The target is a bacterial DUF4280 domain-containing protein.

Target sequence: MGKNNEFVIDGATIKCSMGDKSASLKVTSNFSVYIKNKRVATALDCTNVNMMPPLVTFGTCKPYKAVPPPGCLCTFIPTGPWRGTYAKKTIGGKKVLIGSSYLICPRAAGKISITKTGQ

Starting binder sequence: QPPYDLDNPEDRGDIAMIYRYLRREGKSDADMAQFFVLAMGEKDPRIKRRLRELGRELGPDAAEVFERAARALQ

The two are predicted to dock like this:
Amino acid sequence: MGKNNEFVIDGATIKCSMGDKSASLKVTSNFSVYIKNKRVATALDCTNVNMMPPLVTFGTCKPYKAVPPPGCLCTFIPTGPWRGTYAKKTIGGKKVLIGSSYLICPRAAGKISITKTGQ
Amino acid sequence: QPPYDLDNPEDRGDIAMIYRYLRREGKSDADMAQFFVLAMGEKDPRIKRRLRELGRELGPDAAEVFERAARALQ
């Protein structure tokens, strides 16, 4: 699939393996490099402010489905930079995301993946 | 595609980190095992073997949890 090798840009679609709704990636780590008039995402776009919506991001969280609200709702717990980044390109020392890049949410044992790079 | 590949050292490290987090949060062994059943999503015998191996590496408490998860994966 072509998106595994594509660079990721602002507005990319992201999904958690334990969630029931997709979300959007908001780029805040890079102000200078653009593709299709959108900022290119880096490994540091990796916290709740980079997820739209920033709360209840991926909807209901599967392992907590039986817990009453708000306990059943997504609470993304960041653990560090995106993994699986492009090895040959940085922007200001920050690794650049490609479609195969991912994050981990330990609260859910969830894997956050990119389903649309925005391109 | 399953979200985790236990032949990948990074994915094994991620599973170990997740286990430690859930333990610190006070999750029961049964709850943790169910989290890992959901996370693996496959019935591949190789995944069962890898889970058991990882549990033994992490210690006897983890070994019990991952054994329970491996059995539940069938």
């Amino acid at each position: 699939m072509g998106k595994n090798n594509e660079f990721v840009i602002d507005g990319a679609t992201i999904k958690c393996s334990m969630g029931d709704k997709s979300a959007s990636l908001k780029v805040t780590s890079n102000f200078s490099v653009y593709i299709k008039n959108k900022r290119v995402a880096t490994a540091l776009d990796c916290t709740n402010v980079n997820m739209m919506p920033p709360l209840v991001t991926f909807g209901t969280c599967k392992p907590y489905k039986a817990v009453p609200p708000p306990g059943c709702l997504c609470t993304f717990i960041p653990t560090g930079p995106w993994r699986g980044t492009y090895a040959k390109k940085t922007i200001g020392g920050k690794k650049v995301l490609i479609g195969s890049s991912y994050l981990i949410c330990p609260r859910a044992a969830g894997k956050i993946s990119i389903t649309k790079t925005g391109q | 595609q399953p979200p985790y590949d236990l032949d990948n050292p990074e994915d094994r490290g991620d599973i170990a980190m997740i286990y430690r987090y859930l333990r610190r949060e006070g999750k029961s062994d049964a709850d943790m095992a169910q989290f890992f059943v959901l996370a693996m999503g496959e019935k591949d015998p190789r995944i069962k073997r890898r889970l058991r191996e990882l549990g033994r590496e992490l210690g006897p408490d983890a070994a019990e949890v991952f054994e329970r998860a491996a059995r539940a994966l069938q």

All structures and binding effects described here are computed predictions, and none is an experimental measurement.

The first round makes three mutations in the starting binder, D14->L, I18->L and L22->K, and the result is a predicted loss. All three lie in helix 1. Originally, D14 forms a salt bridge with target R83 and rests against target I104, I18 sits on target I104, P106 and A109, and L22 only grazes the target. The variant cannot be placed reliably, so its contacts are unknown. Removing the salt bridge is a plausible cause, but the three effects cannot be separated. The starting design remains the incumbent, the best design so far and the parent of the next variant.

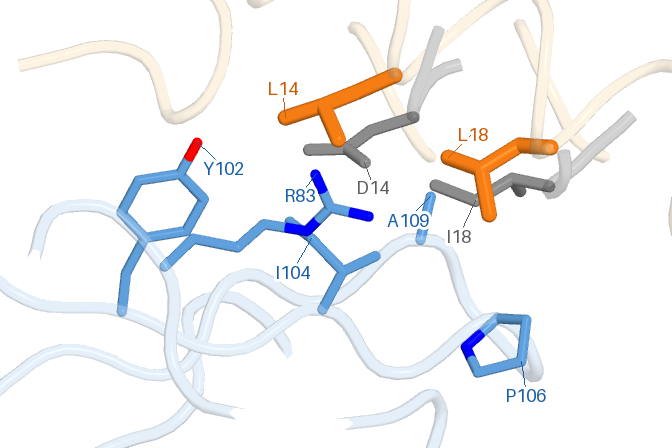
Binder mutations I18->L and D14->L beside target R83, Y102, I104, P106 and A109, with old side chains gray, new ones orange and target residues blue. Each close-up shows one of several predicted models, with close polar atoms joined by dashes; the description keeps to bonds found in a majority of the models.

Round 2 tries L38->H in helix 2, which is expected to enhance affinity greatly. Leucine and histidine both lie against target M18 and P63, and elsewhere binder Y4 gains a contact with target A109. With the same partners at position 38, the contacts do little to explain so large an effect. The H38 variant becomes the incumbent.

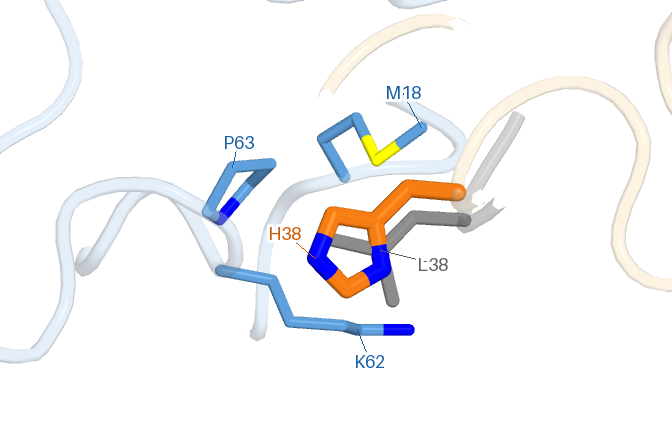
Binder mutation L38->H with target M18, K62 and P63.

In round 3, the combination of Y4->F, Y21->R and R52->I comes out behind in the prediction. Y4, in the binder's opening loop, hydrogen bonds to the backbone of target A109 and G110. Phenylalanine still touches target I104 and K111 but lacks the hydroxyl and loses those bonds. In helix 1, arginine at 21 keeps tyrosine's contact with target P106 but gives up target I77, and binder M17 loses target T79. Position 52 in helix 3 has no lasting contact either way, so the tyrosine replacements are the likelier causes.

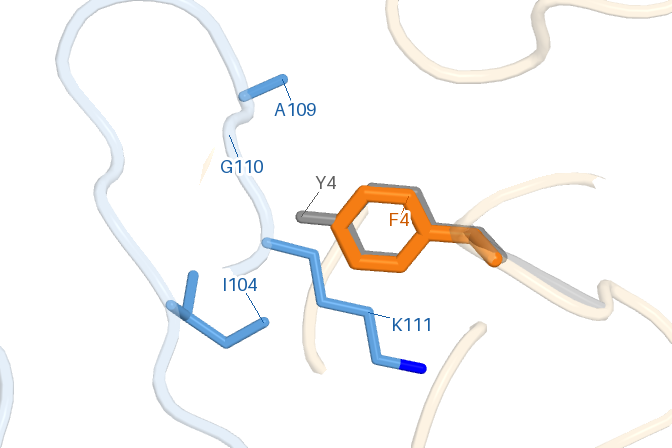
Binder mutation Y4->F beside target I104, A109, G110 and K111.

Round 4 makes D14->Q alone and gives a large predicted loss. In the incumbent, D14 pairs with target R83, hydrogen bonds to target Y102 and touches target I104. Glutamine can still form hydrogen bonds, but it is longer and uncharged, and the variant has no dependable binding arrangement. This suggests that the site needs the negative charge, the short reach of aspartate, or both.

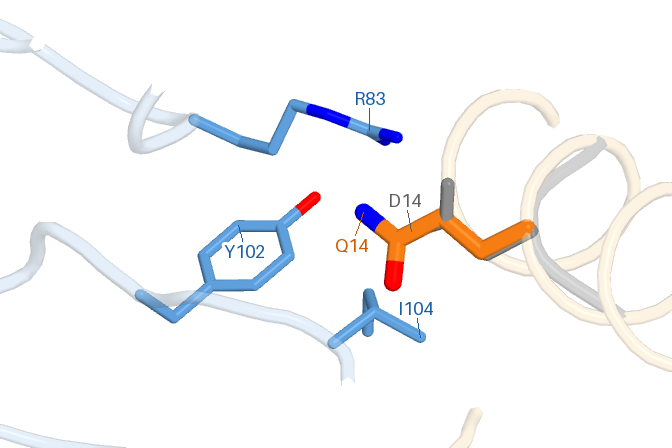
Binder mutation D14->Q, overlaid on the earlier design's pose, with target R83, Y102 and I104.

Round 5 combines D14->R, L22->V and F35->R, a set predicted to destabilize the complex severely. F35 in helix 2 normally covers target P63, Y64 and A108. The new geometry is uncertain, but arginine at 14 would face the like charge of target R83, and arginine at 35 would bring a charge onto a largely nonpolar patch. Either could be costly, and a contribution from position 22 cannot be excluded.

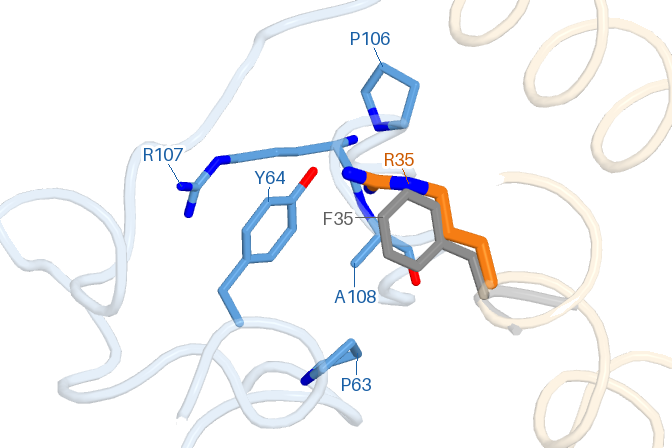
Binder mutation F35->R, superimposed on the earlier pose, near target P63, Y64, P106, R107 and A108.

With H38->D, round 6 is expected to reduce affinity sharply. Histidine lies against target M18 and P63, whereas aspartate hardly reaches them. Other contacts disappear too: binder P3 with target S17, the hydrogen bond from binder Y4 to target G110, and the salt bridge from binder D11 to target K111. A short, charged side chain is probably a poor partner for methionine and proline, which offer little in return for the water it must shed.

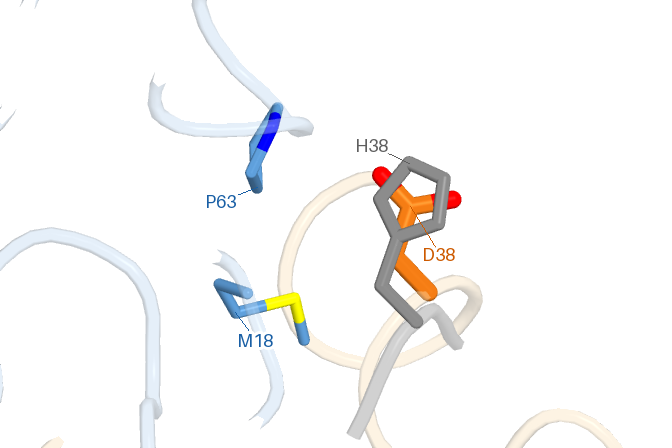
Binder mutation H38->D next to target M18 and P63.

Round 7 tests Y21->N, which falls far behind in the prediction. The tyrosine spans target I77 and P106, and with asparagine in its place the binder has no well-defined position on the target. The likely explanation is that a small polar amide cannot replace a broad ring over two hydrophobic residues.

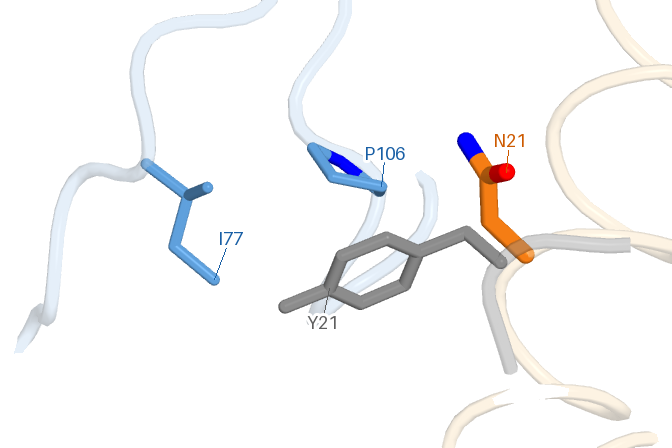
Binder mutation Y21->N with target I77 and P106.

In round 8, P3->S leaves predicted affinity essentially unchanged. Serine gives up the contacts that this loop proline makes with target S17 and K111 but preserves the backbone hydrogen bond to K111. Elsewhere, binder K27 gains target Y64 and binder D14 loses its bond to target Y102. The backbone may matter more than the side chain at position 3. The incumbent keeps its proline.

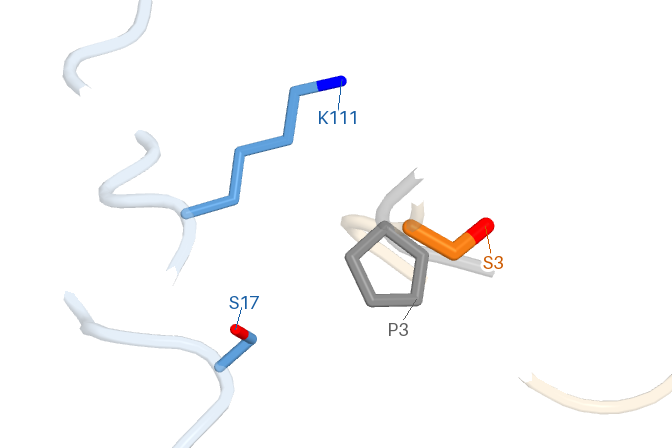
Binder mutation P3->S beside target S17 and K111.

Round 9 introduces F35->I and yields a large predicted gain. Isoleucine retains target P63 and A108 while letting go of target Y64. That residue now meets binder K27, in the loop between the first two helices, and binder L22 settles against target R107, although binder D14 loses its bond to target Y102. A more compact hydrophobic side chain may let its neighbors approach the target more closely. I35 joins H38 in the new incumbent.

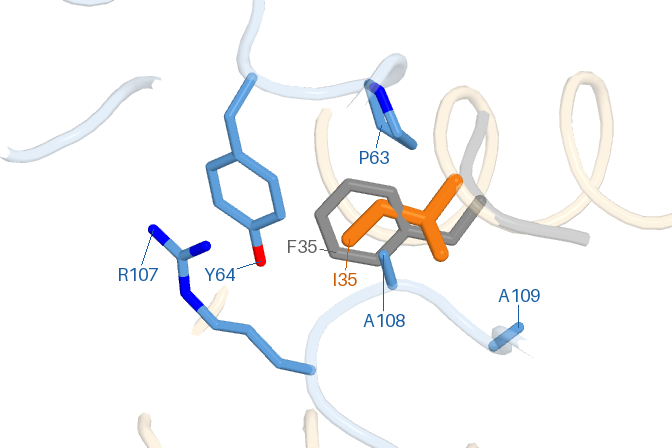
Binder mutation F35->I among target P63, Y64, R107, A108 and A109.

Round 10, H38->F, finishes about level in the prediction. Histidine in the incumbent touches target M18, K62 and P63, and phenylalanine touches the same three. Covering this patch therefore seems to matter more than having histidine's polar nitrogens. The mutation is not carried forward.

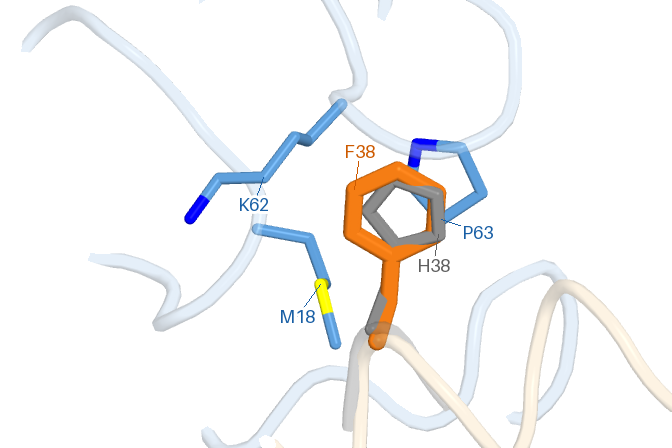
Binder mutation H38->F against target M18, K62 and P63.

Round 11 brings together Y4->L, M17->F and Q34->I, for a large predicted loss. Y4 touches target I104 and A109 and bonds to the A109 backbone, while leucine merely brushes I104. At 17 in helix 1, phenylalanine keeps target T79 but trades I104 for P106. Position 34 in helix 2 stays at the fringe of target P63, and binder D11 loses its salt bridge to target K111. A loosened opening loop is a reasonable explanation, though no mutation is isolated.

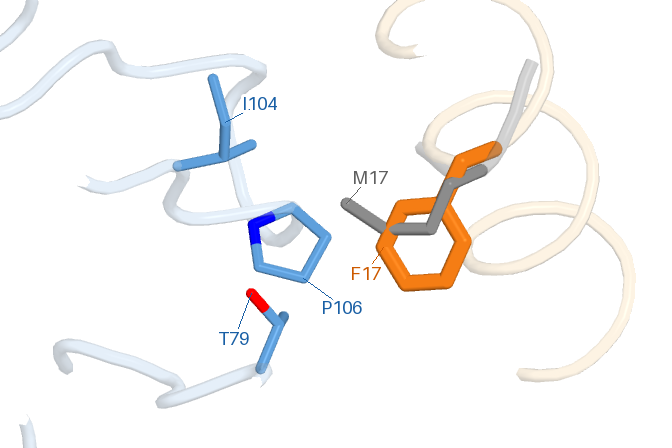
Binder mutation M17->F with target T79, I104 and P106.

The mutations of round 12, Y4->M, Y21->M and H38->W, are predicted to destabilize the complex greatly. No trustworthy arrangement emerges, so only the old contacts offer clues. The methionines remove one ring from target I104 and A109 and another from target I77 and P106, along with the hydroxyl of Y4. Tryptophan may also be too bulky for the space beside target M18, K62 and P63.

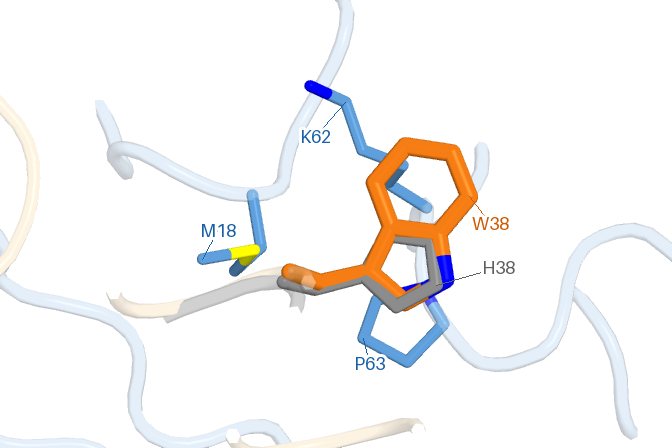
Binder mutation H38->W near target M18, K62 and P63.

Round 13 applies E10->N, D14->S and A39->L, and the variant comes out far behind in the prediction. In the incumbent, E10 in helix 1 only skims target R83 and Y102, as A39 in helix 2 does target M18 and A109. D14 holds the salt bridge to R83. The variant's contacts cannot be assigned, but losing that aspartate is the leading suspect, given round 4.

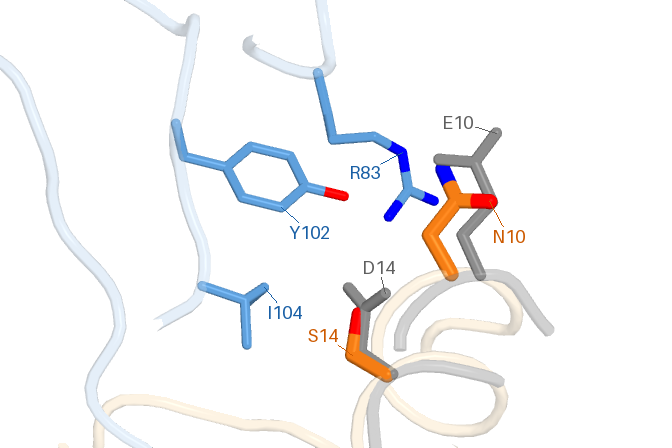
Binder mutations D14->S and E10->N, overlaid on the earlier pose, with target R83, Y102 and I104.

In round 14, Y4->F, I18->E and Y21->F are together expected to reduce affinity substantially. Both binder tyrosines lose their hydroxyls, which at position 4 would remove the bond to the target A109 backbone. Glutamate also puts a charge where I18 meets the nonpolar side chains of target I104, P106 and A109. Burying that charge could be expensive, but the modelled complex is too uncertain to show it.

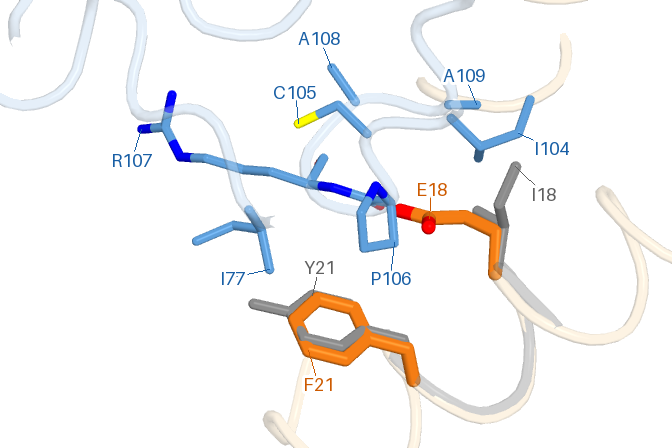
Binder mutations I18->E and Y21->F, superimposed on the earlier pose, with target I77 and I104 through A109.

Round 15 changes only D11->P, with a large predicted loss. D11 in helix 1 forms the salt bridge to target K111, and the variant finds no convincing placement. Proline removes the charge and also lacks the backbone amide hydrogen that helices use for bonding, so the cost may reflect the missing ion pair, a distorted helix, or both.

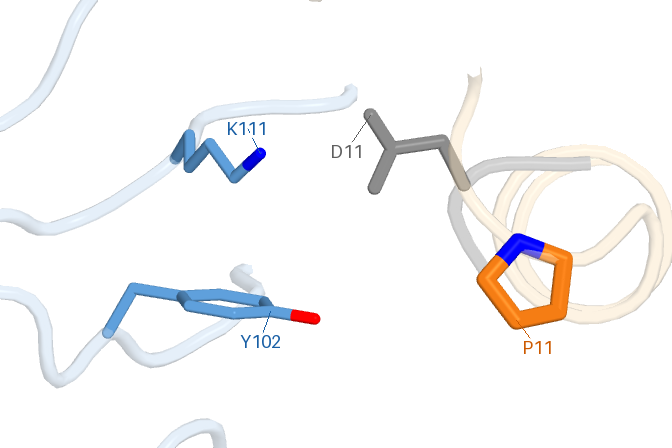
Binder mutation D11->P, laid over the earlier pose, beside target Y102 and K111.

Round 16 combines Q34->N, H38->L and K48->A, and comes out ahead in the prediction. Asparagine at 34 grazes target P63 as glutamine does, leucine at 38 keeps target M18, K62 and P63, and position 48 in helix 3 makes no persistent contact before or after. The contacts do not explain the gain. Leucine is the residue replaced to advantage in round 2, so either its value depends on neighbors such as I35, or the other two mutations outweigh its cost. All three pass into the new incumbent.

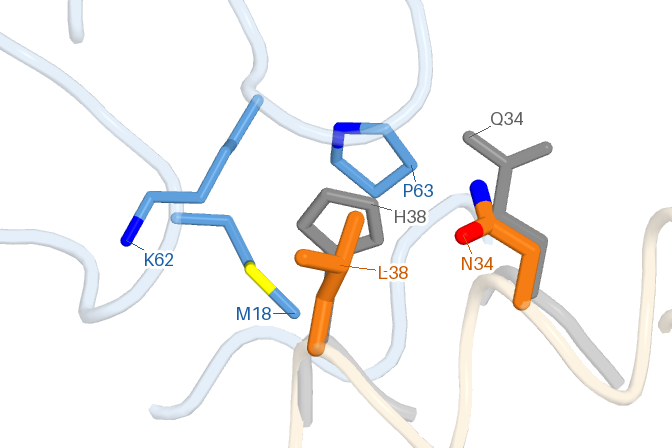
Binder mutations H38->L and Q34->N with target M18, K62 and P63.

Round 17 tries M17->W, I18->E and L38->Y, which are predicted to destabilize the complex markedly. Tryptophan at 17 leaves target T79 and I104 for P106. Glutamate at 18 keeps target P106 and A109 and adds a hydrogen bond to the A109 backbone, but it too loses I104. Tyrosine at 38 retains leucine's partners, while binder Y21 loses target I77 and binder L22 loses target R107. One new hydrogen bond apparently cannot repay the lost packing along helix 1.

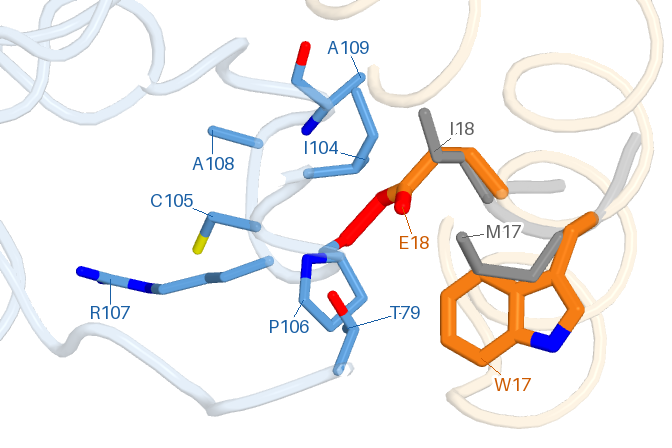
Binder mutations I18->E and M17->W with target T79 and I104 through A109.

In round 18, A39->I gives a predicted loss. Alanine lies just within reach of target M18 and A109, and isoleucine makes firmer contact with A109. The binder's opening loop shifts, however: P3 loses target S17 and K111, P2 takes over the backbone bond to K111, and Q1 meets target Y102 and K111. The extra bulk may disturb how the binder sits, and the incumbent stands.

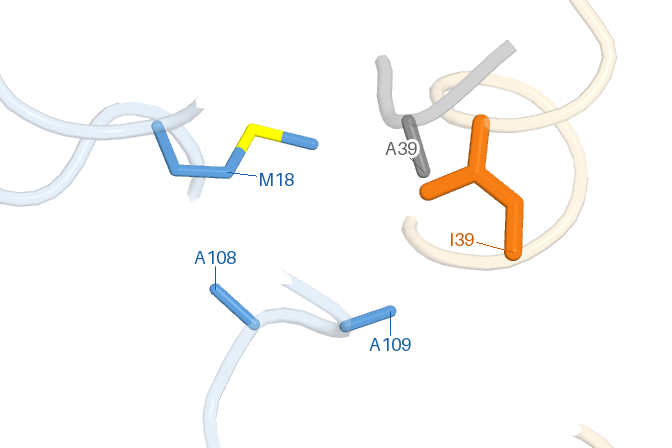
Binder mutation A39->I beside target M18, A108 and A109.

Round 19 tests A39->E, which is also expected to reduce affinity. Glutamate reaches further than alanine, hydrogen bonding to target S17 and lying against target M18 and A109. Binder Y4 gains target K111, and binder I35 gains target A109. These added contacts do not account for a loss. Since isoleucine also falls behind, the position may simply favor a small residue, with partial burial of a charge a possible further cost here.

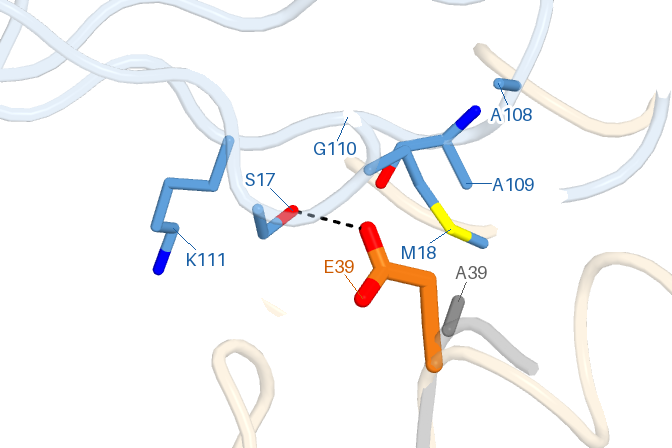
Binder mutation A39->E with target S17, M18 and A108 through K111.

The best design overall is the incumbent from round 16, a large predicted gain over the start, with a confidently modelled interface. It carries Q34->N, F35->I and K48->A, and position 38 is back to its original leucine.

Final binder sequence: QPPYDLDNPEDRGDIAMIYRYLRREGKSDADMANIFVLAMGEKDPRIARRLRELGRELGPDAAEVFERAARALQ

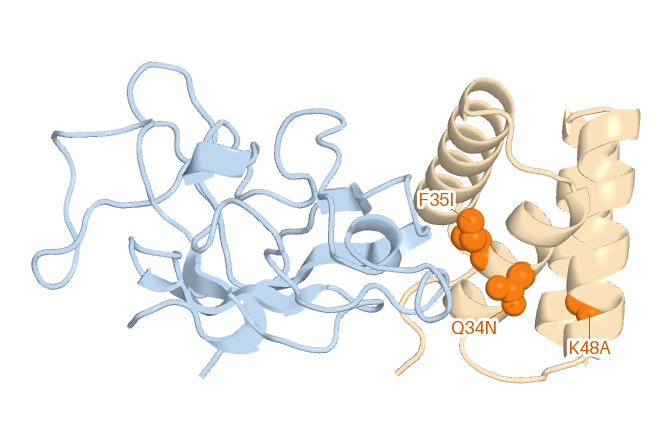
The whole final complex, with the target pale blue, the binder pale orange and the side chains that differ from the start shown as orange spheres.

Against this target, the predictions favor a hydrophobic face on helix 1 supported by two acidic residues. Binder M17, I18 and Y21 together cover target I77, T79, I104, P106 and A109, with Y21 and L22 also reaching target R107. Binder D11 and D14 pair with target K111 and R83, respectively. Single mutations support keeping both aspartates and the large ring at 21. The evidence for M17, I18 and the loop residue Y4, which bonds to the target backbone, comes from combined mutations and is less direct. Position 3 accepts proline or serine, with its backbone bond to target K111 intact.

On helix 2, the predictions prefer isoleucine to phenylalanine at 35, against target P63 and A108, with nearby binder K27 resting on target Y64. Position 38 suits a medium-sized or single-ring side chain such as leucine, histidine or phenylalanine over target M18, K62 and P63, though their order may depend on context. Position 39 does best as alanine. The changes to avoid, by these predictions, are removing either salt bridge, replacing the tyrosines at 4 and 21, placing an acid at 38 or probably at 18, and enlarging position 39, even when doing so adds contacts.